Q: What is the target, and how does the starting design sit on it?

A: The target is a DUF433 domain-containing protein from Solibacteraceae, possibly just one domain of it, and the binder is a nanobody. All structures and binding outcomes here are computed rather than measured.

The target sequence is MSAEKRARLNEIVSADPQLMHGTPCFRGTRVPVHLLLDDLKSGATINEFLAGCPSVPRSFVEAYLELAQDLVAECVVS

The starting nanobody is DVQLVESGGGLVQPGGSLRLSCAASESIISLSAMAWYRQGPGEQRELVAVIMRAGSTYYADSVKGRFTISRDNAKNMVYLLMSNLRPEDTAVYYCNRLDPDPWGQGTQVTVSS

Predicted structure:
Amino acid sequence: MSAEKRARLNEIVSADPQLMHGTPCFRGTRVPVHLLLDDLKSGATINEFLAGCPSVPRSFVEAYLELAQDLVAECVVS
Amino acid sequence: DVQLVESGGGLVQPGGSLRLSCAASESIISLSAMAWYRQGPGEQRELVAVIMRAGSTYYADSVKGRFTISRDNAKNMVYLLMSNLRPEDTAVYYCNRLDPDPWGQGTQVTVSS
């Protein structure tokens, strides 16, 4: 993973051992990032997810999804 | 301001079960990600379980497989079913939004033989 992608990830996700036992959360919140994907898999929209978690910026959700796409592509190519 | 009222706590033997309830004075529960927290004697309050508006769930590792969070949006209620309780689960349990409002009084759960 490039230093650029790591820096982008660190801007939107944190894994603090003292918060949520190190579970990756959207930075500045207690909202685990995997719950976004779980909601989407169950048929919820991004707007529905954000309405339930107003502390999570929409830009963080969009950046998270873009980074996930980029990392999957990187793993397949390498 | 939303008031959240926890109930259902009590004294139970190790291995027992309890169901906690959380009621709100407004429909906020149906619109929000909700969570149960707990605070043991001399400890910091910790997140126990989360239920998203759409029903996705998260559990702390210490309770995974033993606790089940659920919601009934029509009744504006959130529940925590606790099974196979251990002395380490002794705490005051609080219901709140995942982005928490002011805390209610909580409900005491005591697991002791």
């Amino acid at each position: 993973m490039s230093a650029e992608k790591r820096a982008r990830l660190n801007e939107i996700v944190s894994a603090d051992p003292q918060l949520m036992h190190g579970t990756p959360c959207f930075r500045g919140t207690r909202v685990p990032v995997h719950l976004l994907l779980d909601d989407l898999k169950s048929g919820a929209t991004i707007n529905e997810f954000l309405a339930g978690c107003p502390s999570v910026p929409r830009s963080f959700v969009e950046a998270y999804l873009e980074l996930a796409q980029d990392l999957v592509a990187e793993c397949v190519v390498s | 301001d939303v008031q959240l009222v926890e109930s259902g706590g009590g004294l139970v033997q190790p291995g027992g079960s309890l169901r906690l309830s959380c009621a709100a004075s407004e429909s906020i529960i149906s619109l929000s990600a909700m969570a149960w927290y707990r605070q043991g004697p001399g400890e910091q309050r910790e997140l126990v379980a989360v239920i998203m508006r759409a029903g996705s769930t998260y559990y702390a590792d210490s309770v995974k497989g033993r606790f089940t969070i659920s919601r009934d949006n029509a009744k504006n209620m959130v529940y925590l079913l606790m099974s196979n309780l251990r002395p380490e689960d002794t705490a005051v349990y609080y219901c709140n939004r995942l982005d928490p409002d002011p805390w209610g009084q909580g409900t005491q759960v005591t697991v002791s033989s």

Numbering runs sequentially along each chain, not by an antibody scheme. In CDR2, V50, M52 and Y58 gather around the target's helical L35, R53 rests on its G52, and S56 hydrogen-bonds to its D39. In CDR1, A33 makes a backbone-to-backbone hydrogen bond with the target's G52. From CDR3, L98 lies against the target's R30 and V31 while D99 hydrogen-bonds to its S55. Framework L47 touches the target's M20.

Q: True or false: Y58→I makes the nanobody a weaker binder.

A: True, it is predicted to become weaker. Y58 lies against the target's M20, P32, H34 and L35 and hydrogen-bonds to T23. With isoleucine, no reliable bound arrangement emerges. A short, branched side chain probably cannot cover the surface that the ring does. Tyrosine stays.

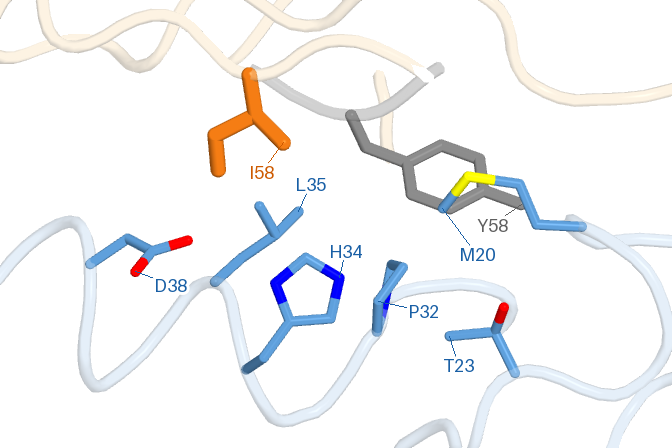
Y58→I, with the old side chain gray, the new one orange, and target residues including P32, H34 and L35 blue. Throughout, dashed lines are the polar contacts of just the one model drawn; the description keeps to bonds found in a majority of the models.

Q: Tell me whether D99→E affects binding.

A: It doesn't appear to in the prediction. D99 hydrogen-bonds to both the side chain and backbone of the target's S55. The longer glutamate gives up the backbone bond, keeps the other and leans on V31 and S55. That looks like an even trade, and D99 is retained.

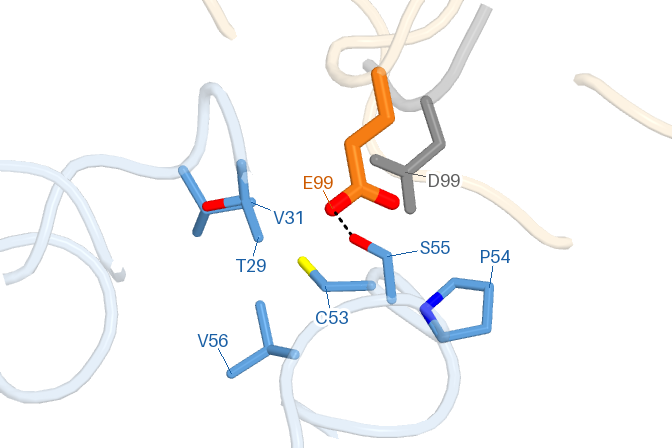
D99→E with the target's V31, P54 and S55.

Q: Hypothetically, would T57→G make binding worse or better?

A: Neither, as modelled. T57 in CDR2 only grazes the target's H34 and L35, and glycine stays just as marginal, near those residues and D38. The side chain seems to contribute little, and the change is not kept.

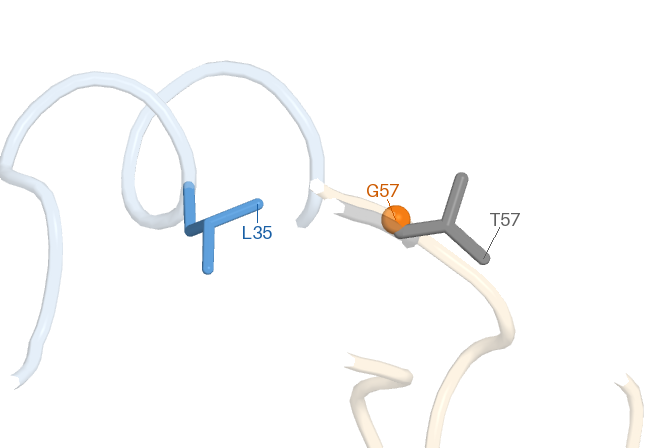
T57→G with the target's L35.

Q: True or false: the A54→S variant binds less tightly than the running best.

A: False; predicted binding is roughly equal. A54 in CDR2 sits loosely by the target's D39, S42 and A44, and serine's hydroxyl adds a hydrogen bond to D39. However, the binder's S56 loses its bond to the D39 backbone, and Y58 its bond to T23. Gains and losses may cancel, and alanine remains.

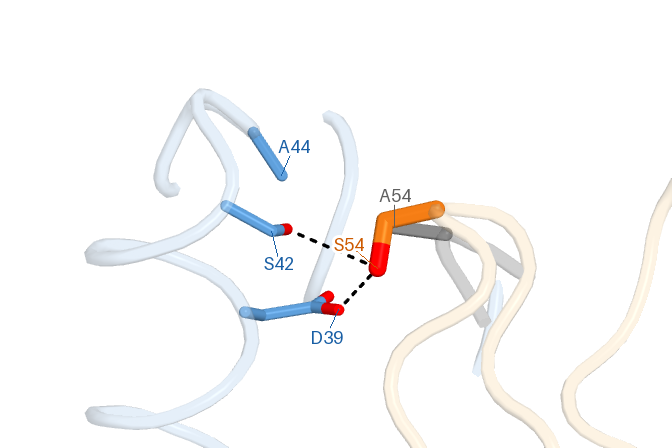
A54→S with the target's D39, S42 and A44.

Q: Does L98→K cost us anything?

A: Yes, a great deal of predicted binding is lost. Leucine nestles against the target's R30 and V31, whereas the lysine variant has no dependable placement on the target. A positive charge beside an arginine and a nonpolar valine is a likely cause. Leucine stays.

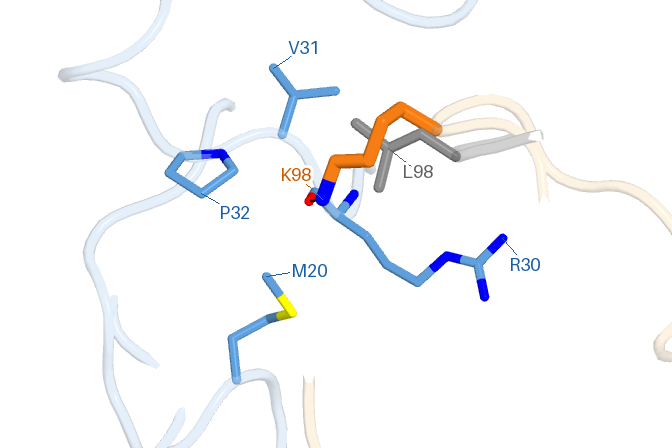
L98→K with the target's R30, V31 and P32.

Q: How does S56→E look for binding?

A: Poor; predicted binding deteriorates sharply. Serine touches the target's D38 and hydrogen-bonds to the side chain and backbone of D39. With glutamate, the complex cannot be placed with confidence, plausibly because those aspartates repel another negative charge. The change is dropped.

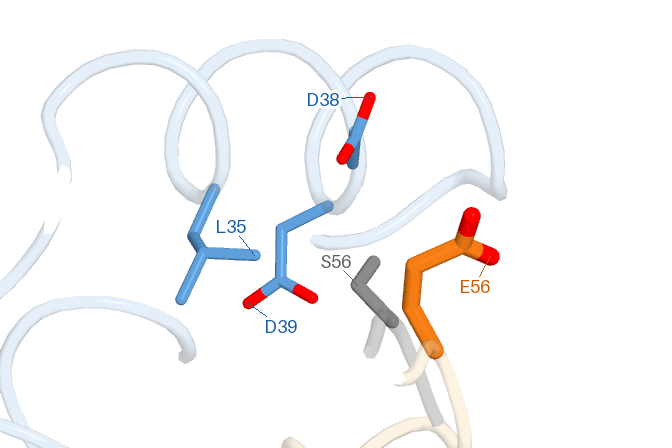
S56→E with the target's L35, D38 and D39.

Q: True or false: T57→L makes the nanobody a weaker binder.

A: False; its computed binding barely shifts. Leucine finds no lasting contact, where threonine at least brushed the target's H34 and L35. Elsewhere, framework Q44 and E46 reach the target's Q18 and H21, while S56 and Y58 each lose a hydrogen bond. The reshuffle brings no benefit, so it is not adopted.

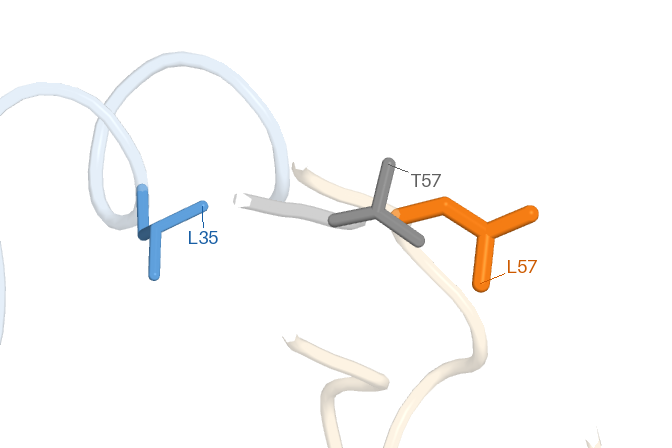
T57→L with the target's L35.

Q: Tell me whether T57→V affects binding.

A: It isn't predicted to. Valine has threonine's shape without the hydroxyl and skims the target's H34 and L35 in the same way, although the neighbouring S56 loses some hold on D38 and D39. Position 57 seems indifferent to both size and polarity, and it remains threonine.

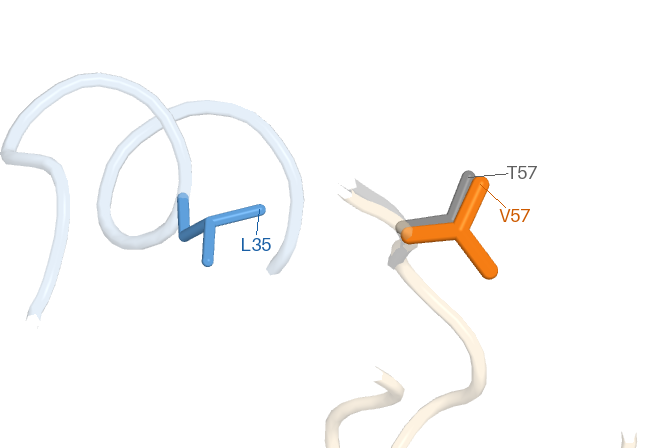
T57→V with the target's L35.

Q: Hypothetically, would L98→V make binding worse or better?

A: Worse, by the prediction. Leucine's contact with the target's R30 and V31 gives way to an uncertain binding position. Valine is nonpolar too, but shorter and branched closer to the backbone. Taken with the lysine result, this suggests the site needs reach as well as hydrophobicity. L98 is kept.

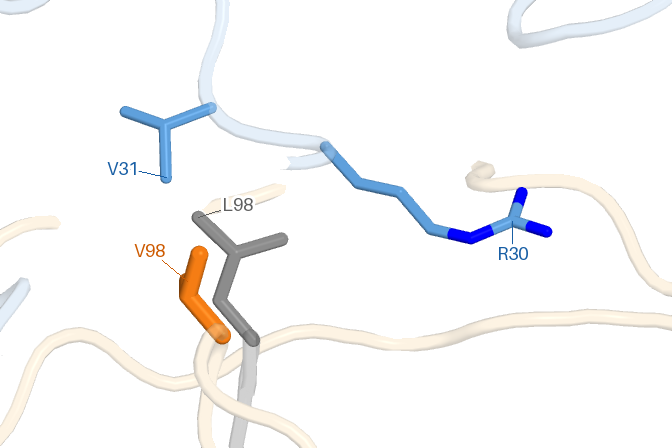
L98→V with the target's R30 and V31.

Q: True or false: the S56→Q variant binds less tightly than the running best.

A: False; the two are expected to bind about equally. Glutamine gives up serine's contacts with the target's D38 and D39 and rests on S42. Framework Y37 and Q44 gain contacts around the target's P17 to M20, while M52, Y58 and L98 shed some. Since glutamine is close to glutamate in size, charge is the likelier explanation for that earlier loss. The running best is unchanged.

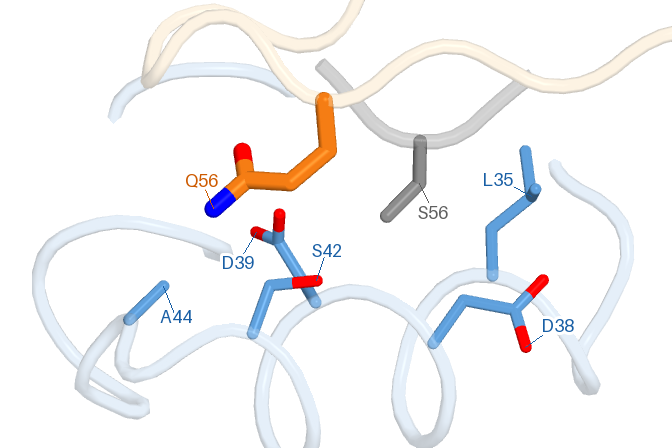
S56→Q with the target's D38, D39 and S42.

Q: Does L31→S cost us anything?

A: No cost; predicted binding holds. This CDR1 position hardly reaches the target's A51 and G52 with either side chain, so there is apparently little to lose or gain. The starting design is still the running best.

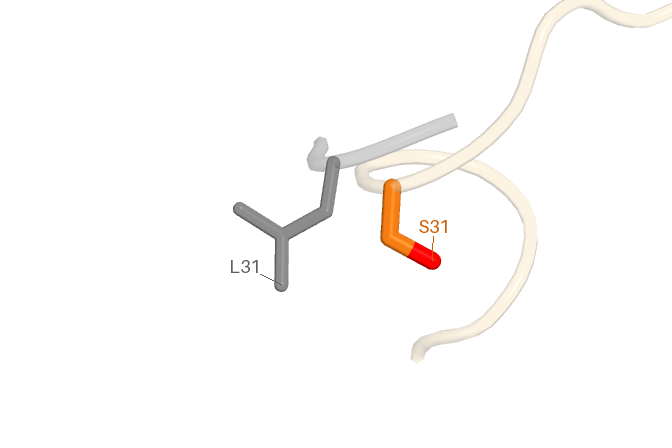
L31→S, with no target residue close enough to be drawn.

Q: How does A54→E look for binding?

A: Unremarkable, with modelled binding unchanged. Unlike the loosely placed alanine, glutamate presses on the target's A44, but it also brings its charge near D39. The binder's M52 loses contact with L35 and C53, while framework Q44 and L47 gain contacts. These may offset the repulsion, making an acid more tolerable here than at position 56. It is not carried forward.

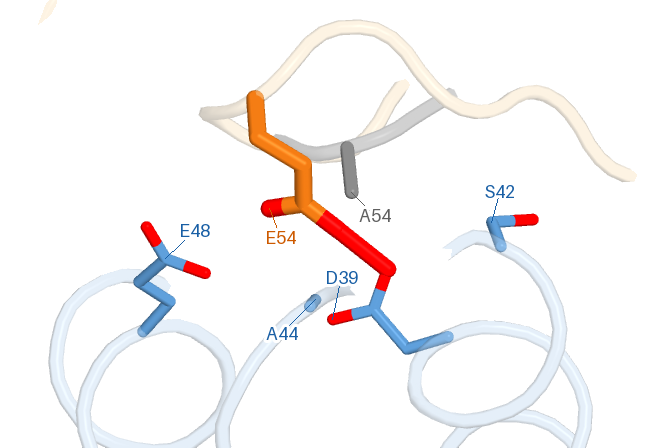
A54→E with the target's D39, S42 and A44.

Q: True or false: S32→F makes the nanobody a weaker binder.

A: False, it is predicted to become stronger. Serine in CDR1 scarcely meets the target's G52, whereas phenylalanine settles against P54, which the binder's D99 now touches too. Aromatic rings sit well on proline, and this new nonpolar contact probably outweighs S56 losing D38 and the D39 backbone. The F32 variant becomes the running best.

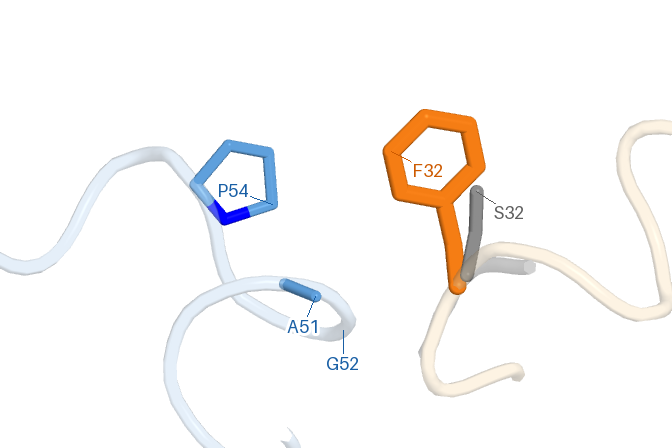
S32→F with the target's A51, G52 and P54.

Q: Tell me whether P100→Y, added to that design, affects binding.

A: It seems to: predicted binding improves. Proline only brushes the target's R30 and S55, and tyrosine only brushes R30, so direct contact does not explain the gain. The neighbouring D99 moves, giving up P54 and part of its hold on S55 to lie against T29 and R30 and hydrogen-bond to the R30 backbone. Removing the rigid proline may let CDR3 settle more favorably. Y100 joins F32 in the running best.

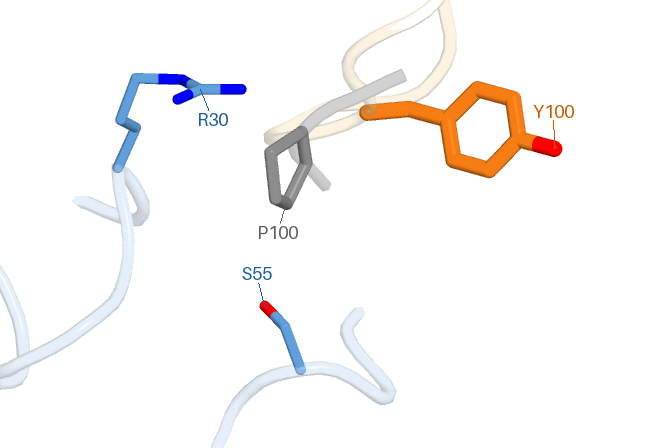
P100→Y with the target's R30 and S55.

Q: Hypothetically, would S56→Y make binding worse or better?

A: Better, according to the prediction. In the running best, serine just hydrogen-bonds to the target's D39. Tyrosine bonds to D38 instead and lays its ring against D38 and S42, while the binder's R53 gains contact with E48. It is uncharged, unlike glutamate, and offers a broader face than glutamine, which may be why it suits this acidic helix. Y56 is carried forward.

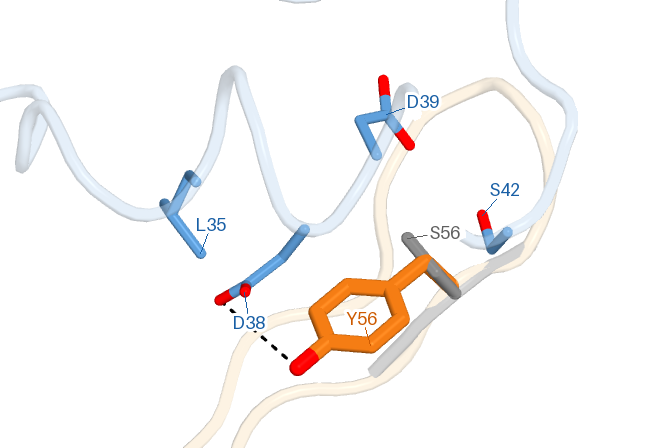
S56→Y with the target's D38, D39 and S42.

Q: True or false: with those changes in place, the Y58→I variant binds less tightly than the running best.

A: True, it is predicted to bind far less tightly. Y58 lies on the target's H34 and L35; isoleucine keeps L35 and touches D38 but loses H34. The binder's Y56 also loses its hydrogen bond to D38, and A54 its contact with A44, despite new contacts from Q44 and L98. The ring seems both to cover H34 and to help position CDR2, so Y58 stays.

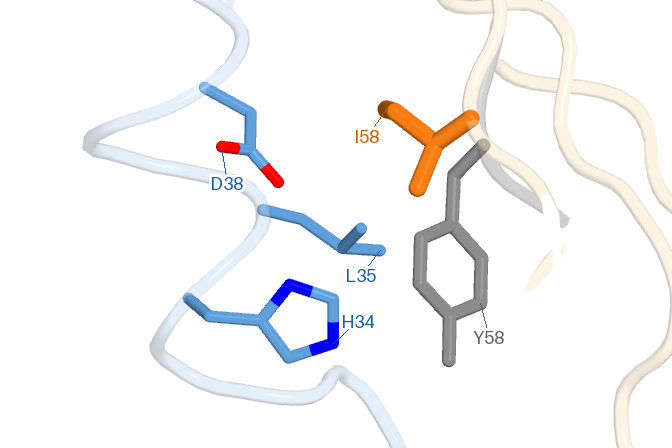
Y58→I with the target's H34, L35 and D38.

Q: Which design is best overall?

A: The one combining S32→F, P100→Y and S56→Y. It is predicted to bind far better than the starting design, with a confidently modelled interface.

Its sequence is DVQLVESGGGLVQPGGSLRLSCAASESIISLFAMAWYRQGPGEQRELVAVIMRAGYTYYADSVKGRFTISRDNAKNMVYLLMSNLRPEDTAVYYCNRLDYDPWGQGTQVTVSS

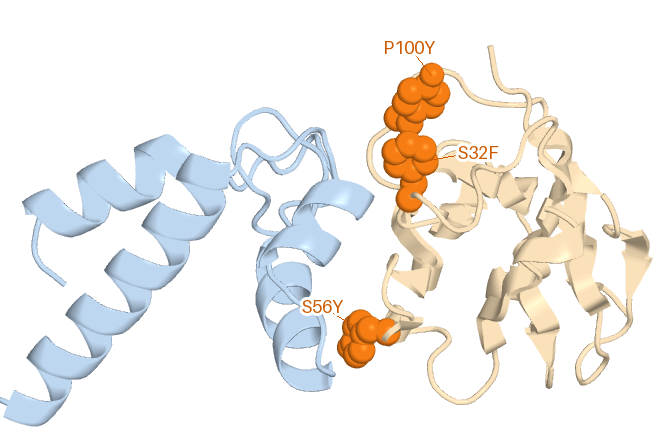
The whole final complex, with the target pale blue, the binder pale orange and the side chains that differ from the start as orange spheres.

Q: What does this target want from a binder?

A: The predictions favor aromatic side chains at binder positions 32, 56 and 58: phenylalanine on the target's P54, a tyrosine that hydrogen-bonds to D38, and a tyrosine over H34 and L35. They favor leucine at 98, against V31, and tyrosine over proline at 100, perhaps for the loop shape it allows. In the final model, the binder's D99 and D101 form salt bridges with the target's R30, and the Y100 backbone hydrogen-bonds to it. The binder's A33 and M52 also hold the target's G52 and L35, though neither these nor D101 is varied.

The predictions disfavor a negative charge at 56 beside the target's aspartates, lysine or the shorter valine at 98, and isoleucine in place of the ring at 58. Positions 31, 54 and 57 accept the changes tried without predicted gain, as does 99 when its acid is lengthened.